Ranking variants of a minibinder against a bacterial SHS2 domain-containing protein

The target is a bacterial SHS2 domain-containing protein, or possibly one domain of it. The binding site spans helices, strands and loops, and mixes hydrophobic side chains with charged ones and exposed backbone.

Target sequence: MLKRGLSKKGLVGLDIGSSSVKAVELQGKGNNIQLVSLGYESLPEDSIVDGQIMELNNVSNAVQNIFRSNQMKTERVAAGVSGNSVIVKNIVVPQMSEEELEESIEWHAEEHIPFDITDVSLDYQITGNGADALHVLMAACKREKVSNIRQAIQLAGKEPAVIDVDAFALQNCYEVNYRPQPGDVVALLNIGASTMNINILNGVRSVFTRDVSVGGSQYTSLLQKELGLTFDQAEAVKRGMQLPDGVEQTQISSIMETVSEILGLEIQKTMDFYRATADDNEATVHRILISGGGSKLPGLRDYLAKRFEMQVEVFDPFRQITVDARKFDPDYMREVVPEMAVAVGLALRGVDVR

The binder is a helical miniprotein of 80 residues, which starts as: MTKEEKEYKKDYERLYDTLAHVLEGEGVSSPKDWDEIFDNNFDELYDLYARRKKEGTSMTKVGKELKEVVKDDIEEKLAQ

The two are predicted to dock like this:
């Protein structure tokens, strides 16, 4: 929500993650949205560390390659931010005009945000309009983080037309594909290489978001440490693609479960926050939807379902978006689709979904 | 749960979330470190938060004060 409103011109949704860049282009409107282009480009190790772009040229080159290889025609990009530079709050303010809110929003932000307001880019969306109060979803992101991402996109010769929050992009993707009703309370988990985005939603209302610096790379690191594997070996083992000589499957399963417990703890903290702050008449979280590269980790879905005693499904970002099987190979799509939810959500900023 | 127990849980969770954002903004990004710092300083952090909540103090100022309480912990973690 750092940028409000729908873009009428085409947009490429560009998800810049620590291990890869993903891009999606959509067209159509309403119930008739279709996939135009989809791209994936790996990033060299250490290109992005703790959400900070350390190797600007590596990211810029990946963006250029995705656009060229997939013949993406628009130069306009929607990109996302997440992690320690982002804070999201639902606030309630007195009834006022939108002009009055725009003039006063920084003052209201100081009441709710523990950062110096001069250091952040601030945006908001009115989410409810009652008789005597406005409900506002407010997002703040460190200005340097926004500038860093804008620079990488501009260096690639593209226009950073929208900067959004990854959790809100994921929410947009969920709303279009699942069409939730009030009382449908779900946890959306996007599990990337270095970051997990958690968004608890009641229908279309975001109740709580949290980004934590844990993800798929912790599996890789622990496998390397405990089993003496190279990075490439640990990545293959993590994905269930090989069993190295002299290593028992039970050793691998034990290590994978140890890291899954770390993720489970952070998800539990978010569930505890929801239970502590939810109104007595709100439904409990009854379903978890997982996306990102981490959603493909063997055993994670079953672990979460057992730990939280609820249904856990892999998020389908194309459930209500047409994919032409003659243009997009079904086997390839099954492989990459779990990683595309944020990119799809960003691309939806350029489509009239109403 | 009683009304007082519900309010305490809300304040506890809000305090933790606030501290986590402050720590993350200072470069302490590990949830394990957040838990450790929170647990080690809980009584002082909670007393400060509760007083400032009653006074209506802005969260920007509260964030600065929480940071001061844990500044030595922050320096220790960043030195590792």

All structures and outcomes here come from computer prediction, and none has been measured.

In the starting model, binder helix 1 runs across target F273, F208, P114 and I87. Helix 2 sits by target E266 and K269, and the start of helix 3 hydrogen bonds to the target backbone between E110 and F115. Each round mutates the parent sequence, meaning the best design so far, and is compared with it.

Round 1 pairs H21L with G25Q in helix 1, and the modelled interaction gets much weaker. In the parent, H21 rests against target I87 and F115, while G25 grazes target K142. The variant cannot be placed reliably, so its contacts are unknown. Losing the ring or crowding the glycine position could each be responsible.

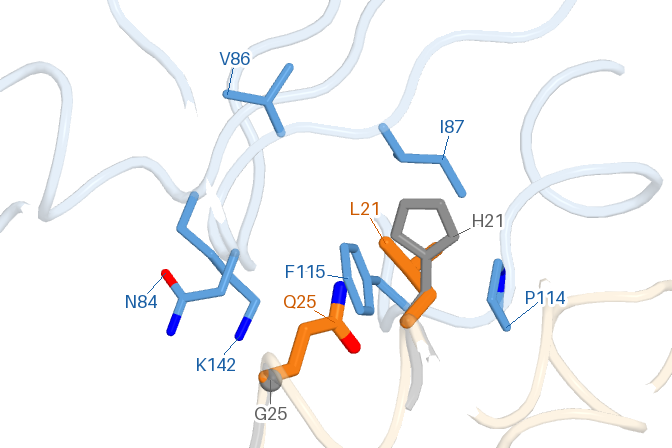
H21L and G25Q overlaid on the parent pose near target I87, F115 and K142, with old side chains gray, new ones orange and target residues blue. Throughout, dashed lines are the polar contacts of just the one model drawn; the text counts only contacts that most of the models share.

Round 2 makes D35L in helix 2, which is predicted to be very damaging. D35 forms a salt bridge with target K269, though it also lies near the like charge of target E266. With leucine, no dependable pose emerges, suggesting that what this aspartate provides outweighs any repulsion.

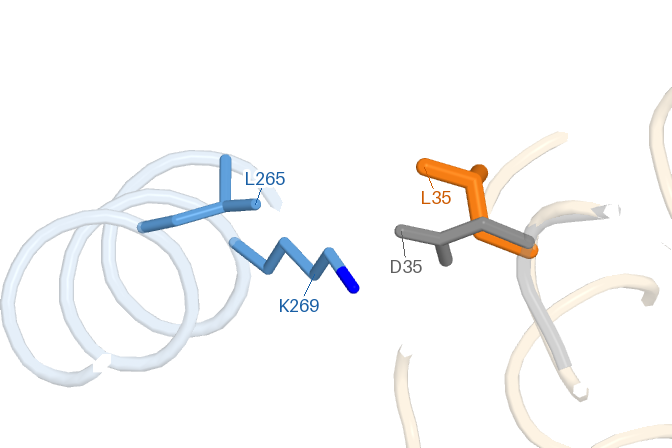
D35L overlaid on the parent pose, with target L265 and K269.

Round 3 tries W34I, also in helix 2, and it outperforms the parent in silico by a wide margin. The tryptophan only brushes target V212, and isoleucine has no consistent target contact. Helix 1, however, shifts its contacts: binder K6 gains a hydrogen bond to the backbone of target R275, Y12 meets target F273, and E13 leaves the like-charged target D272 and reaches F208. Binder R14 loses target F273, and D17 its salt bridge to target R210. Removing the bulky ring may let the binder settle differently. W34I is carried forward.

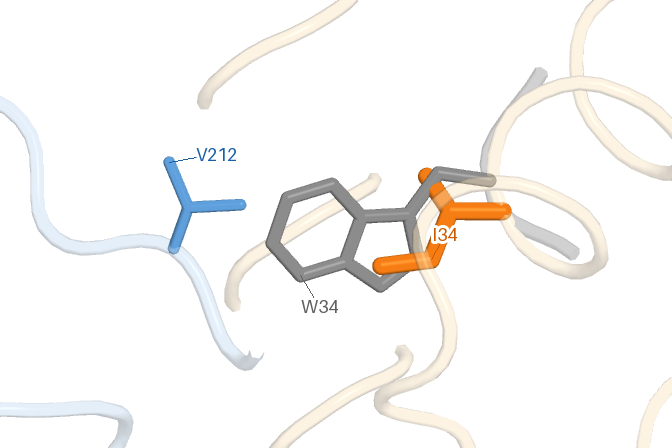
W34I beside target V212.

Round 4 combines D17F and P31S, a pair expected to hurt considerably. Position 17, in helix 1, trades a salt bridge with target K89 for packing against target F208 and R210. In helix 2, proline's contact with target E266 gives way to a serine that only skims target V212 and S213. Binder K6 also loses its hydrogen bonds to the target backbone, and Y12 its contact with target F273. The ring may fit awkwardly, or the proline's rigidity may be missed; the two effects cannot be separated.

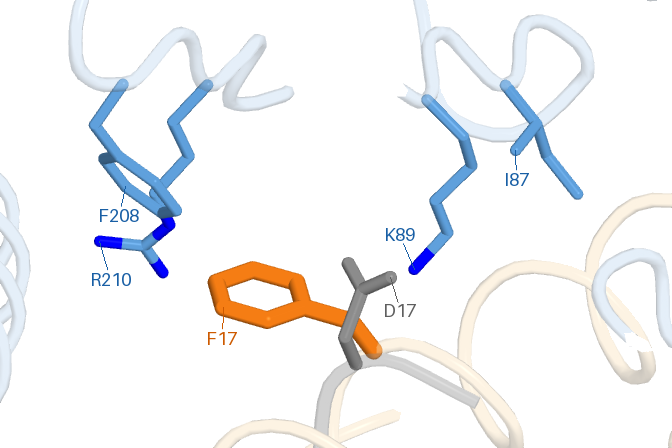
D17F among target I87, K89, F208 and R210.

In round 5, Y12S in helix 1 is predicted to bind much more weakly. Tyrosine lies against target F273, whereas serine makes no lasting contact. Binder K6 and E13 lose contacts too, and gains at K10, D17 and V22 do not compensate. The aromatic ring probably helps seat the helix in this parent.

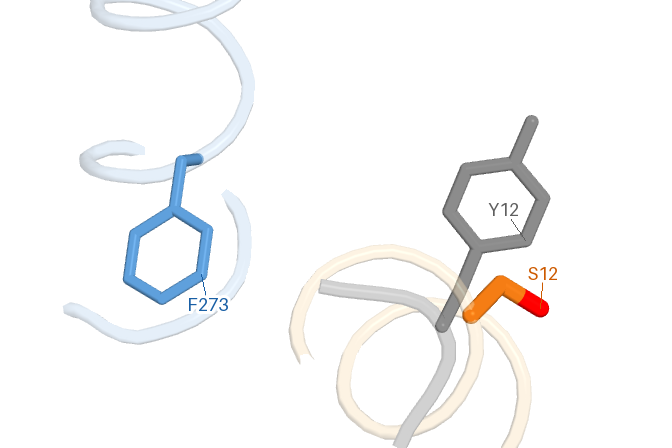
Y12S beside target F273.

Round 6 introduces K9W in helix 1, which is predicted to be tolerated, with essentially no change. Lysine hardly reaches target A276, and tryptophan packs against it. Covering one small side chain apparently adds little, and the parent sequence stays.

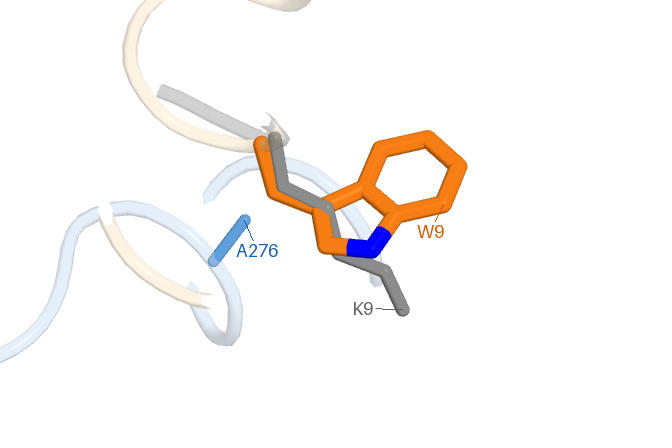
K9W beside target A276.

Round 7 makes D17M, and the modelled interaction gets stronger. The salt bridge to target K89 goes, and methionine lies against target R210 and F273. Binder P31 gains contact with target V212 and T60 a backbone hydrogen bond with target E110, while H21 loses its hydrogen bond to target V86. A flexible nonpolar chain plausibly suits a patch formed by an aromatic ring and an arginine's hydrocarbon stem. D17M joins W34I in the parent sequence.

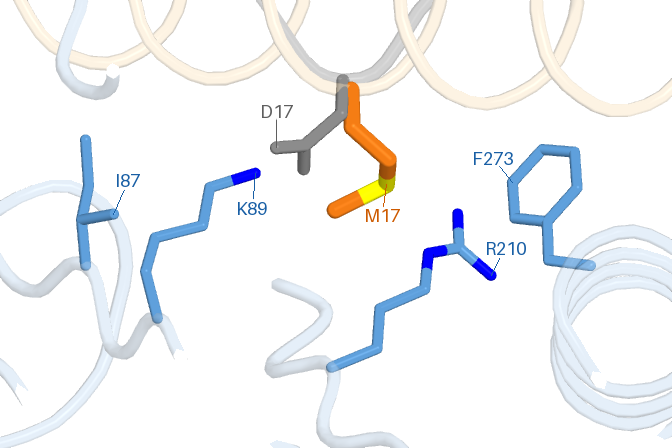
D17M among target I87, K89, R210 and F273.

Round 8 tests D35E, which underperforms badly in silico. The aspartate bridges to target K269, and the glutamate variant has no trustworthy pose despite keeping the charge. Since leucine also fares poorly, the position seems to need a carboxylate at just the aspartate's reach.

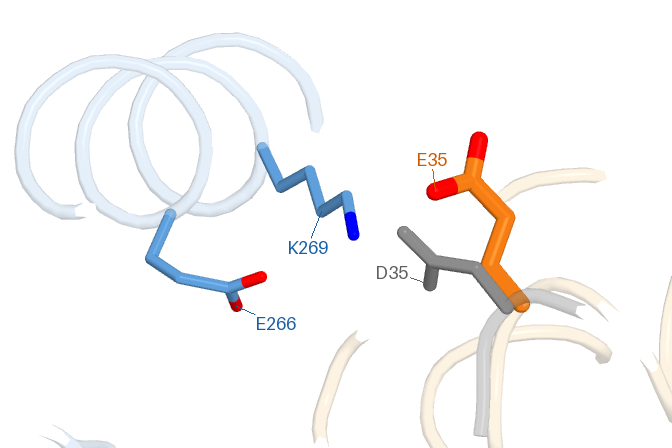
D35E with target E266 and K269.

Round 9 brings E24D together with S58N, and the result is predicted to be very damaging. In helix 1, E24 touches target N84 and shares a backbone hydrogen bond with it. Aspartate keeps the packing but bonds to the backbone of target S85 instead. Loop position 58 only grazes target E110 and E111 either way, and binder K6 loses a hydrogen bond to target A278. These small shifts do not readily explain so large a drop.

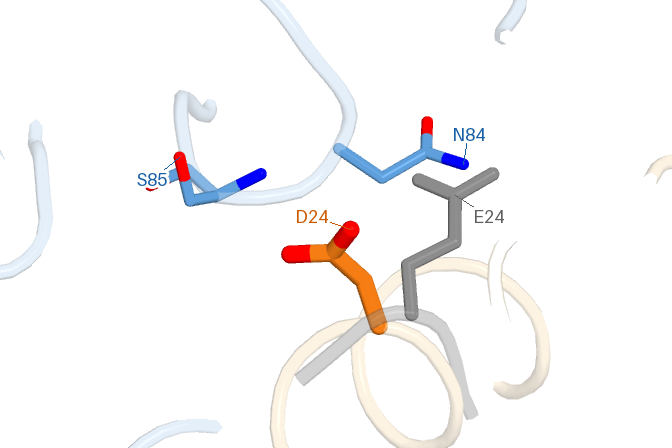
E24D with target N84 and S85.

Round 10 places G63A in helix 3, and it is expected to hurt severely. Glycine just reaches target P114, and the alanine variant cannot be docked with confidence. There may be no room for even a methyl group here.

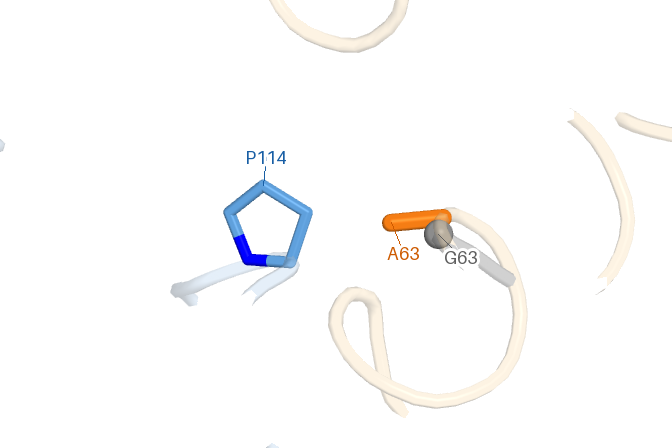
G63A overlaid on the parent pose, next to target P114.

Round 11 couples M17Q with T60S, and the variant is predicted to bind more weakly. Glutamine keeps target F273 but loses R210. In helix 3, serine preserves the backbone pairing with target E110 and I113 and the bond to F115, but drops threonine's additional hydrogen bond to I113. It also packs against target E110, and binder M59 gains a backbone bond to target E111. Either the added polarity at 17 or the smaller side chain at 60 could account for the loss.

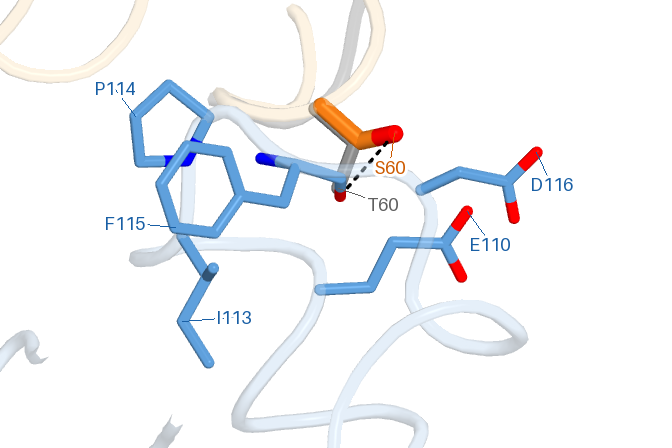
T60S with target E110, I113, P114, F115 and D116.

With E24R in round 12, the modelled interaction gets far weaker. Glutamate sits against target N84, while arginine leaves the binder without a reliable placement. Its greater length or reversed charge may be the cause.

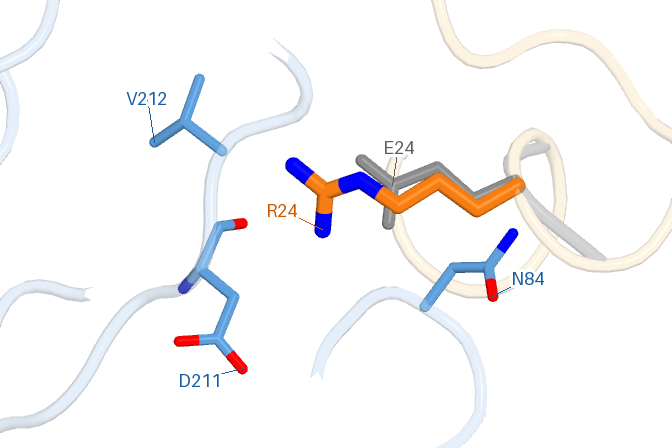
E24R overlaid on the parent pose, near target N84, D211 and V212.

Round 13 tries G63M, which is predicted to be highly damaging. In place of glycine's light touch on target P114 there is no credible pose. Small and large replacements fare alike, which supports the idea that space is tight.

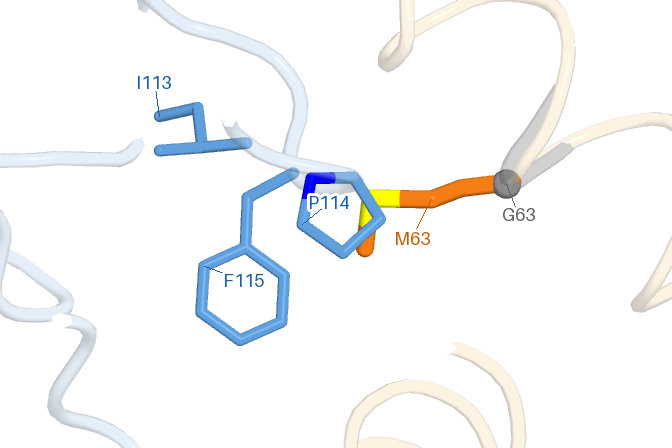
G63M overlaid on the parent pose, with target I113, P114 and F115.

Round 14 makes E24Y, and it greatly underperforms in silico. No dependable pose shows whether tyrosine could keep the contact with target N84. Taken with arginine and, less cleanly, aspartate, this suggests that glutamate's length and charge may both matter.

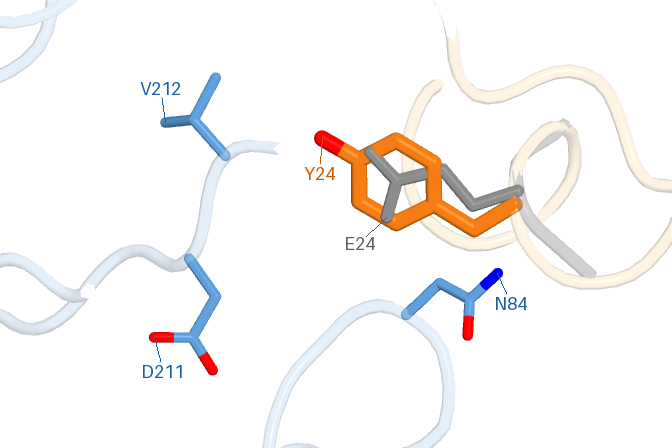
E24Y overlaid on the parent pose, near target N84, D211 and V212.

Round 15 pairs E13A with A20E in helix 1, and the change is predicted to be advantageous. E13 lies against target F208, F273 and T277, of which alanine keeps only F273. Position 20, previously without a consistent contact, now touches target N84 and forms a salt bridge with target R210. Binder M17 picks up target F208, while K6 loses target A278 and D280, and Y12 loses target F273. Both the new salt bridge and the removal of a charge beside aromatic rings could contribute, but neither is tested alone. Both mutations are kept.

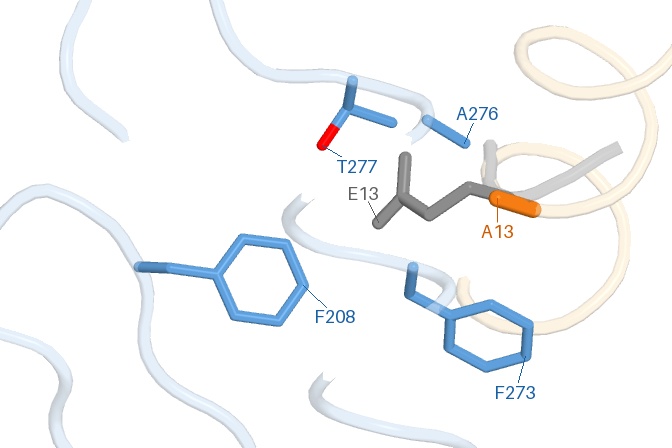
E13A among target F208, F273, A276 and T277.

The best design overall carries E13A, D17M, A20E and W34I. It has a confidently modelled interface and is predicted to bind much more tightly than the start.

Final sequence: MTKEEKEYKKDYARLYMTLEHVLEGEGVSSPKDIDEIFDNNFDELYDLYARRKKEGTSMTKVGKELKEVVKDDIEEKLAQ

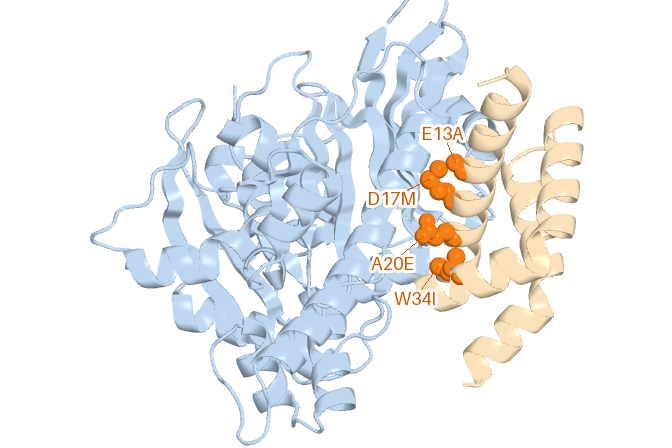
The final complex, with the target pale blue, the binder pale orange and side chains that differ from the start as orange spheres.

The predictions favor a helix 1 that offers nonpolar side chains to target F208 and F273, with flexible M17 at the center and A13 and Y16 alongside. Farther along, they favor acidic E20 facing target R210, though E20 and A13 are supported only as a pair, followed by H21 against target I87 and F115, and glutamate at 24 by target N84. Helix 2 does best with aspartate at 35 facing target K269, and isoleucine rather than tryptophan at 34. In helix 3, M59 and T60 pair with the target backbone at E110 and I113, and position 63 is best left as glycine. The changes to avoid are adding a side chain at 63, replacing D35 or E24 even conservatively, and shrinking Y12 to serine. H21, G25 and P31 are also safer left alone, although each is changed only alongside another mutation.